User: The target is the bacterial exodeoxyribonuclease 7 small subunit.

Target sequence: MGETEAPARRFEEALAELEGIVQRLEKGELALEESLAAFERGIALVRQLSQRLAEVEQRVELLLKSDAGKLLLRPLPEGAG

Starting binder: SDEKDAEKLSLIMLIPHVIKIIPRLIIELKKIAAEKKSPRARELAAILEKEREKLERRLRRVAKL

Reply: All structures and binding effects here are computed estimates, untested by experiment.

User: Rate E28Q/L44H/L48F as positive, negative or null for predicted affinity.

Reply: Negative, most likely. Binder Q28 keeps its contacts with target L25, E26 and F39 without E26's like charge, and F48 extends from target I43 to G42 and V46. H44 keeps leucine's partners. Binder R58 loses a hydrogen bond to the backbone of target S50, but no single substitution can be blamed. The starting design remains the incumbent.

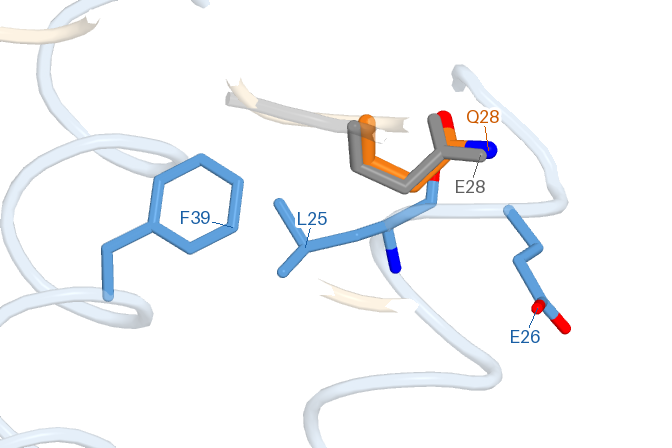
E28Q beside target L25, E26 and F39, with the old side chain gray, the new one orange and target residues blue. The close-ups each come from a single predicted structure, whose polar contacts are dashed; only those that persist from model to model count as bonds in the text.

User: Is I22E/L44Y/R61G expected to increase affinity?

Reply: No; a large decrease is expected, with no reliable bound structure. In the incumbent, I22 touches target V46, L44 touches E40 and I43, and R61 pairs with E57. Placing a charge against valine, enlarging position 44 and removing a salt bridge could each contribute.

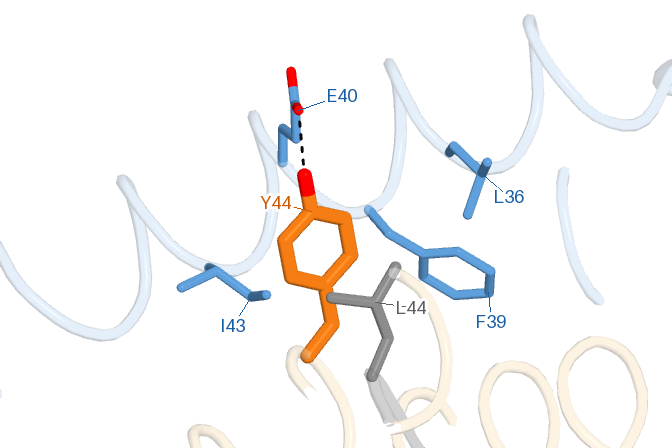
L44Y with target L36, F39, E40 and I43.

User: Is binding preserved in the K8F/I21H/L59I mutant?

Reply: No, it's predicted to weaken. F8 adds target V60 to V56, and I59 settles against target L53. The more polar H21 trades target V22 for L15, while binder L11 loses target L53 and binder E7 loses V56. Those nonpolar losses may outweigh the gains.

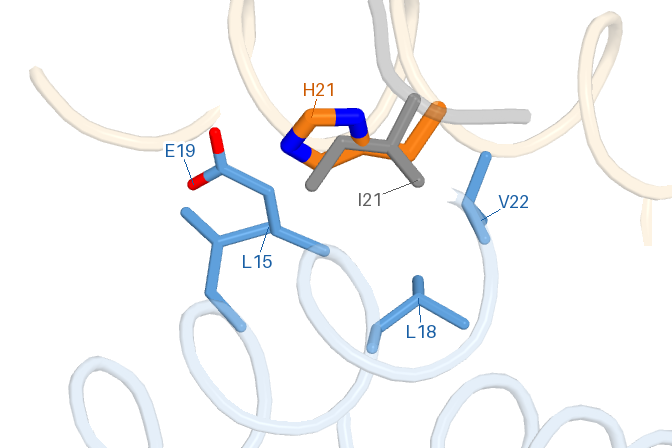
I21H with target L15, L18, E19 and V22.

User: How does E7L/R40M/L44V rate for affinity?

Reply: Null, most likely. L7 gives up the salt bridge to target R52 and lies against V56, R59 and V60. M40 loses target L36 and E40, and the shorter V44 keeps only I43. A new salt bridge from binder E3 to target R59 may compensate. The incumbent stays.

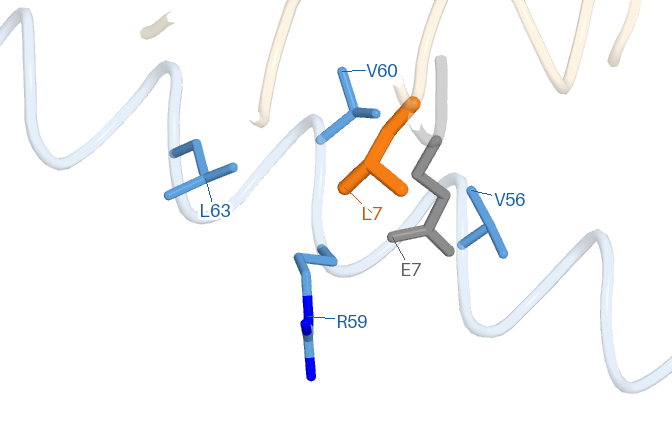
E7L with target V56, R59, V60 and L63, the old binder laid onto the new pose.

User: Should I21Y/L48W/L55N raise affinity?

Reply: No; a steep drop is expected, and the mutant has no dependable pose. The original side chains meet target L18, E19 and V22 from position 21, I43 from 48, and S50 from 55. Larger rings might crowd the interface, and asparagine removes nonpolar surface, but these effects cannot be separated.

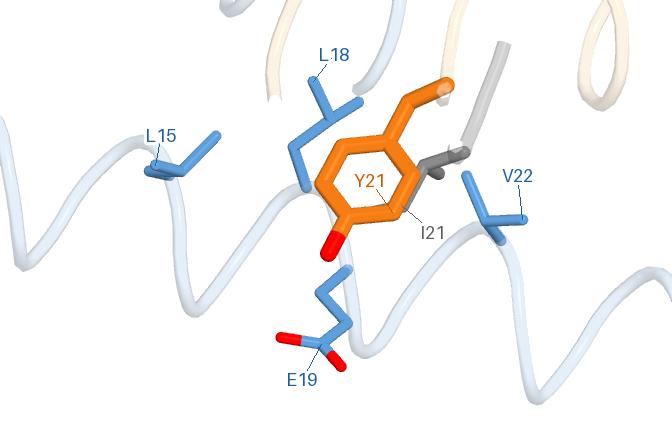
I21Y with target L15, L18, E19 and V22.

User: Does binding survive I21L alone?

Reply: Yes, it's essentially preserved in the prediction. Leucine covers target L18, E19 and V22 as isoleucine does, so the branching seems unimportant. Binder R24 loses its salt bridge to target E19 at no evident net cost. The incumbent keeps I21.

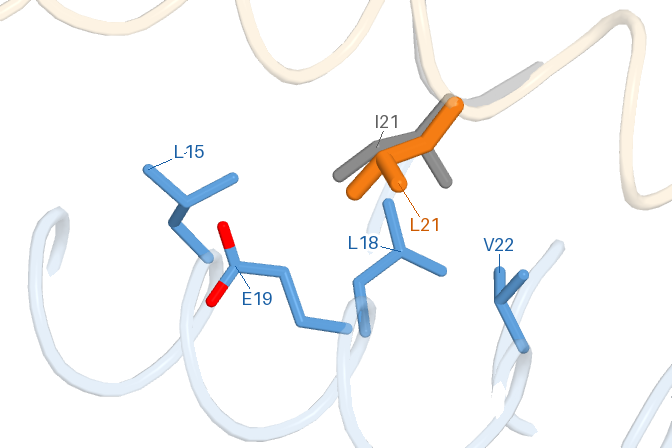
I21L with target L15, L18, E19 and V22.

User: Positive, negative or null for S10Q/L14R/R40A?

Reply: Strongly negative, most likely. Q10 loses target F11 and only grazes A8. R14 stays on F11 and forms a salt bridge with target E12, while A40 loses target L36 and E40. Binder E7 also parts from target R52. R40M loses the same partners in a neutral mutant, so that loss alone is an unlikely explanation.

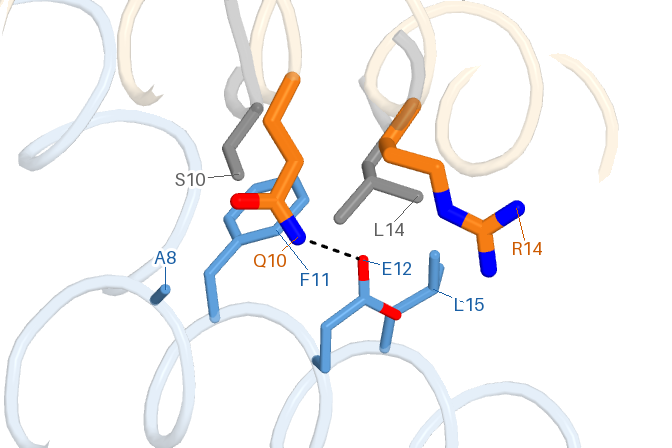
L14R and S10Q with target A8, F11, E12 and L15.

User: Is D5Q/H17E/R60E expected to increase affinity?

Reply: Yes, an increase is expected, making this the incumbent. E17 touches target L15 as histidine does, and positions 5 and 60 have no stable target contact before or after. Binder K4, however, leaves the like-charged target R59 for L63, L64 and a salt bridge with D67, while binder E7 loses target P7 and R52. The benefit may come indirectly from this repositioning.

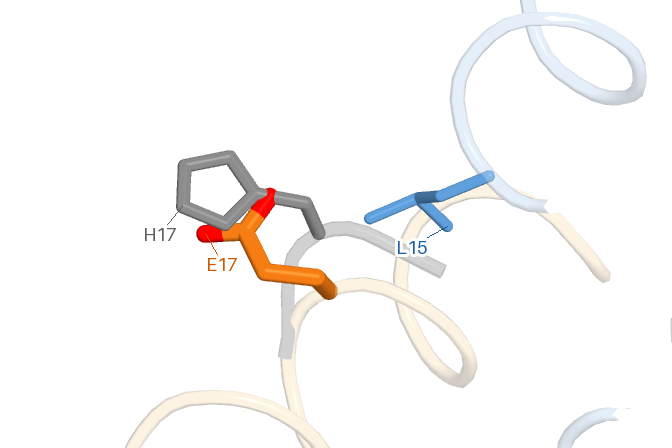
H17E beside target L15.

User: Is binding preserved with K4A?

Reply: Preserved and improved, by prediction, so K4A joins the incumbent. Alanine gives up the salt bridge to target D67 but still touches L63 and L64. The backbone of binder S1 now hydrogen-bonds to D67, and binder L65 reaches target E61. A small side chain may let this end of the helix sit more snugly.

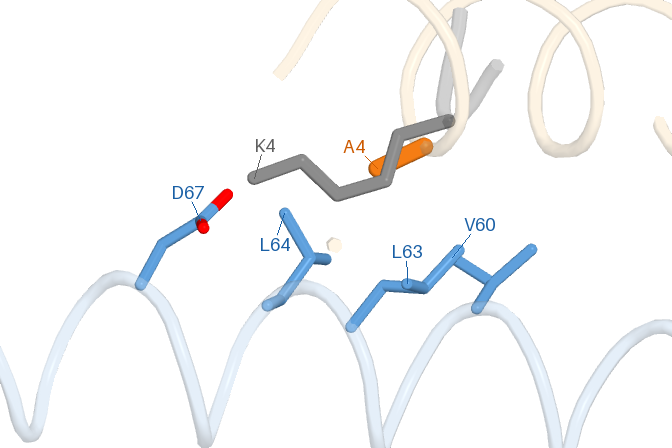
K4A with target V60, L63, L64 and D67.

User: Rate E3Q/E28F/A41G for affinity.

Reply: Negative, most likely. Q3 stays on target L63, F28 keeps target L25 and F39 but loses E26, and position 41 still only brushes target L36. Binder E7 shifts from target V56 to R59. These small changes explain little, though glycine could destabilize the binder's second helix.

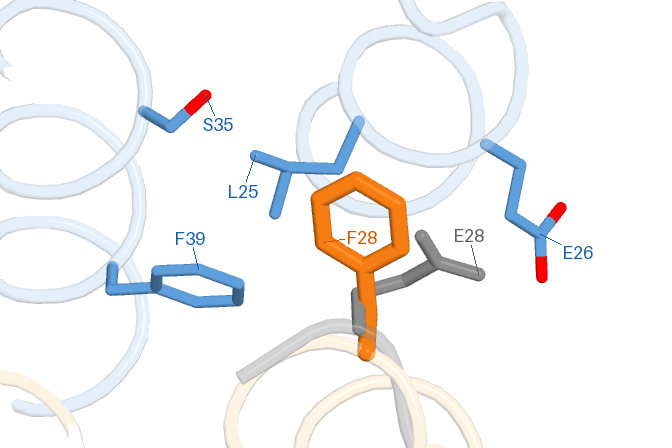
E28F with target L25, E26, S35 and F39.

User: Is an affinity gain expected from I32V?

Reply: No; no change is expected. Valine still reaches target F39, and binder L25 gains target G42. The extra carbon of isoleucine appears dispensable, though the incumbent retains it.

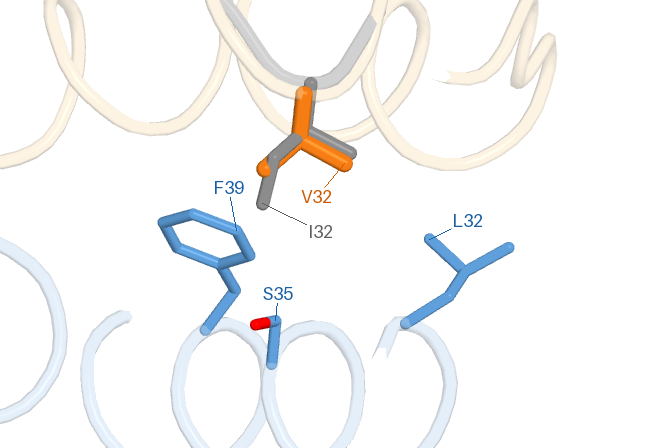
I32V with target L32, S35 and F39.

User: Does L14D/E28Q/L29S preserve binding?

Reply: Yes, essentially, according to the prediction. D14 still touches target F11, Q28 keeps target L25, E26 and F39, and S29 stays against F39. Neither leucine seems essential, even beside an aromatic ring, although binder R40 and L44 may compensate by gaining target L36 and F39, respectively. The incumbent is unchanged.

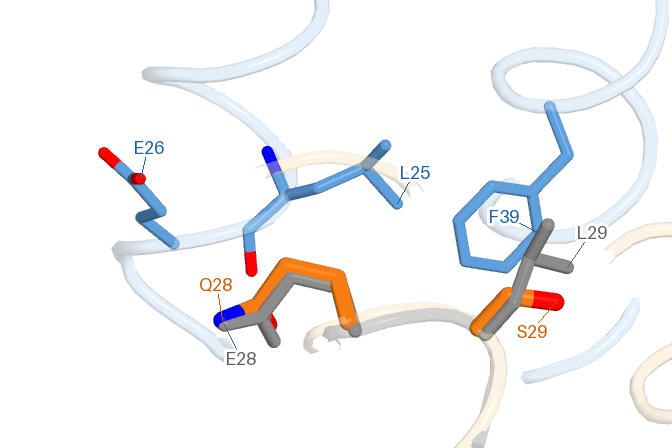
E28Q and L29S with target L25, E26 and F39.

User: How do you rate L29A/L44H/L48F?

Reply: Positive, most likely, and it becomes the incumbent. A29 keeps target F39. H44 adds target L36 and F39 to E40 and I43, while F48 adds F39 and G42 to I43. Binder L25 moves from target F39 to L18.

The same L44H/L48F pair is predicted to do worse alongside E28Q in the starting design, where neither ring reaches F39. Shrinking position 29 may make room for them, but the backgrounds also differ, so that remains an inference.

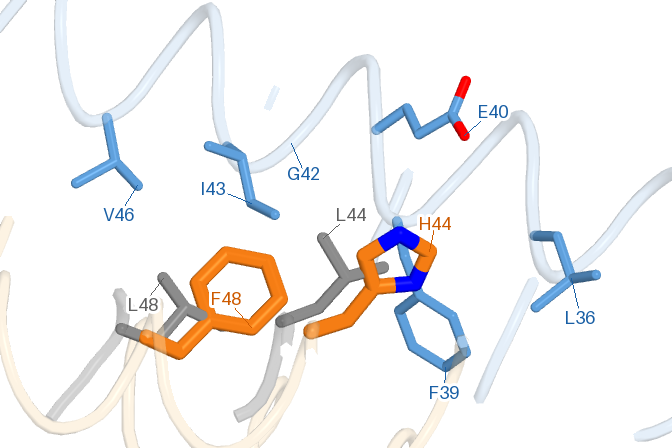
L44H and L48F with target L36, F39, E40, G42, I43 and V46.

User: Is S1R/A29R/L65S expected to strengthen binding?

Reply: No; a large decrease is expected, with no trustworthy pose. In the incumbent, S1 hydrogen-bonds to target D67, A29 touches F39, and L65 lies on V60, E61 and L64. A long, charged arginine may fit poorly at 29, but the changes at either end could matter as much.

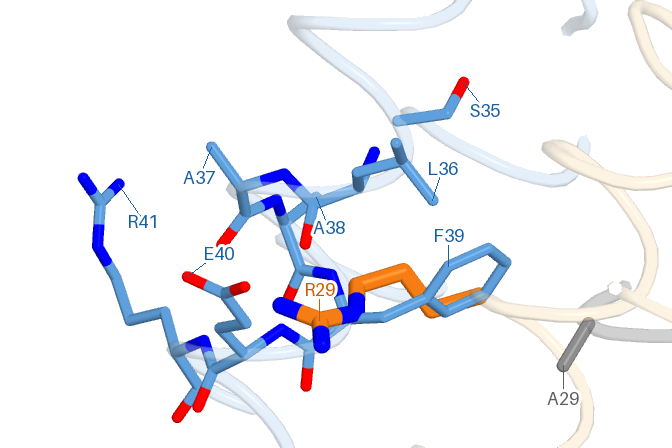
A29R near target L36, F39 and E40, the mutant laid onto the earlier design's pose.

User: Is binding preserved in I21Y/E28N/K36M?

Reply: Yes, it's modeled as essentially preserved, and the incumbent stays. Y21 adds target E19 to L15, L18 and V22, while binder R24 loses its salt bridge to E19. N28 withdraws from target E26, and M36 touches target L32 as lysine does. Tyrosine can therefore fit at 21, suggesting that the predicted drop for I21Y/L48W/L55N involves the other substitutions or the background.

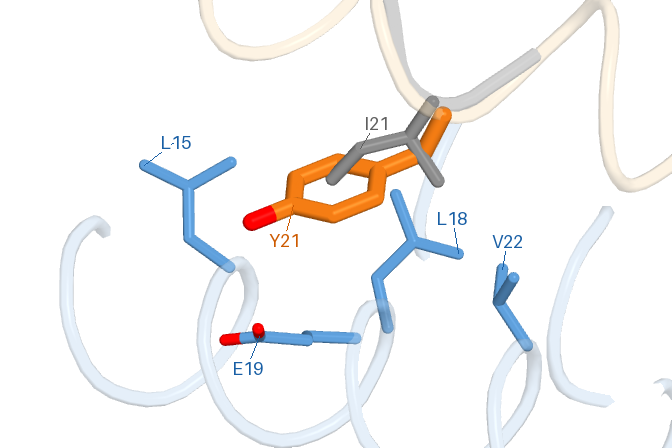
I21Y beside target L15, L18, E19 and V22.

User: Rate E7H/L14Y/I47R for affinity.

Reply: Null, most likely, so it isn't carried forward. H7 keeps target V56 and trades the R59 salt bridge for contact with V60. Y14 stays on target F11 and hydrogen-bonds to E12. Binder R47 keeps target I43 but approaches the target's own R47, a like charge, and binder H44 loses target L36 and I43. Gains and losses may cancel.

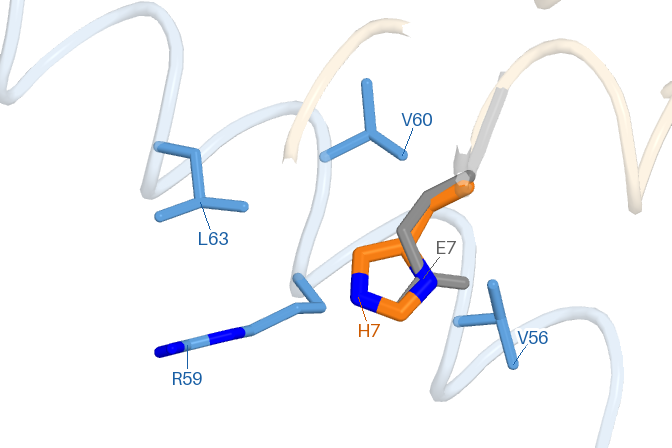
E7H with target V56, R59, V60 and L63.

User: Which design is best overall?

Reply: The incumbent carrying K4A/D5Q/H17E/L29A/L44H/L48F/R60E, which is predicted to bind far better than the starting design, with a confidently modeled interface.

Final binder: SDEAQAEKLSLIMLIPEVIKIIPRLIIEAKKIAAEKKSPRAREHAAIFEKEREKLERRLERVAKL

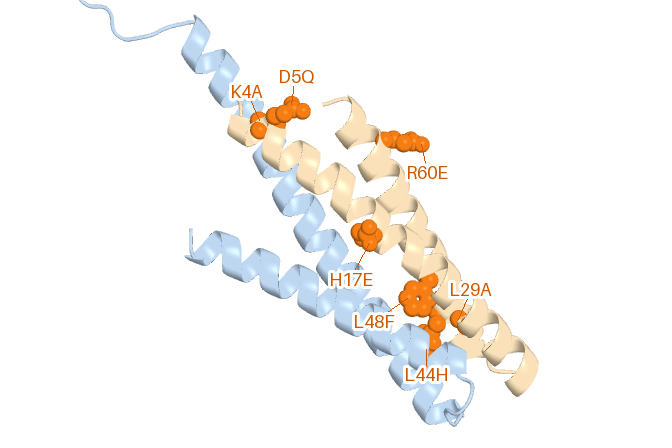
The whole final complex, with the target pale blue, the binder pale orange and side chains that differ from the start as orange spheres.

User: What does this target want from a binder?

Reply: The predictions favor a long, mostly nonpolar face spread over both helices. Binder L11, I15, V18, I21, I22 and L25 cover target V56, L53, L49, V46, V22 and L18, though several are never varied. Around target F39 and I43, the favored combination is alanine at 29, histidine at 44 and phenylalanine at 48. Near target L63 and L64, alanine beats lysine at 4, the only gain traced to one substitution, with binder S1 and L65 making contacts nearby.

Complementary charges line this face: binder R24 meets target E19 and E26, binder E51 meets target R47, and binder R58 and R61 meet target E57. Some salt bridges appear dispensable, including those from positions 4, 7 and 40. Binder positions 14, 21, 28 and 32 accept some variation without predicted gain.

The predictions disfavor combinations that put charge at 22 or 29, tyrosine at 44 or tryptophan at 48, or that remove the nonpolar side chain at 55 or 65. S10Q/L14R/R40A and the mutants introducing helical glycine also fare badly. Each of these cautions comes from substitutions made together, so it applies most firmly to the combination.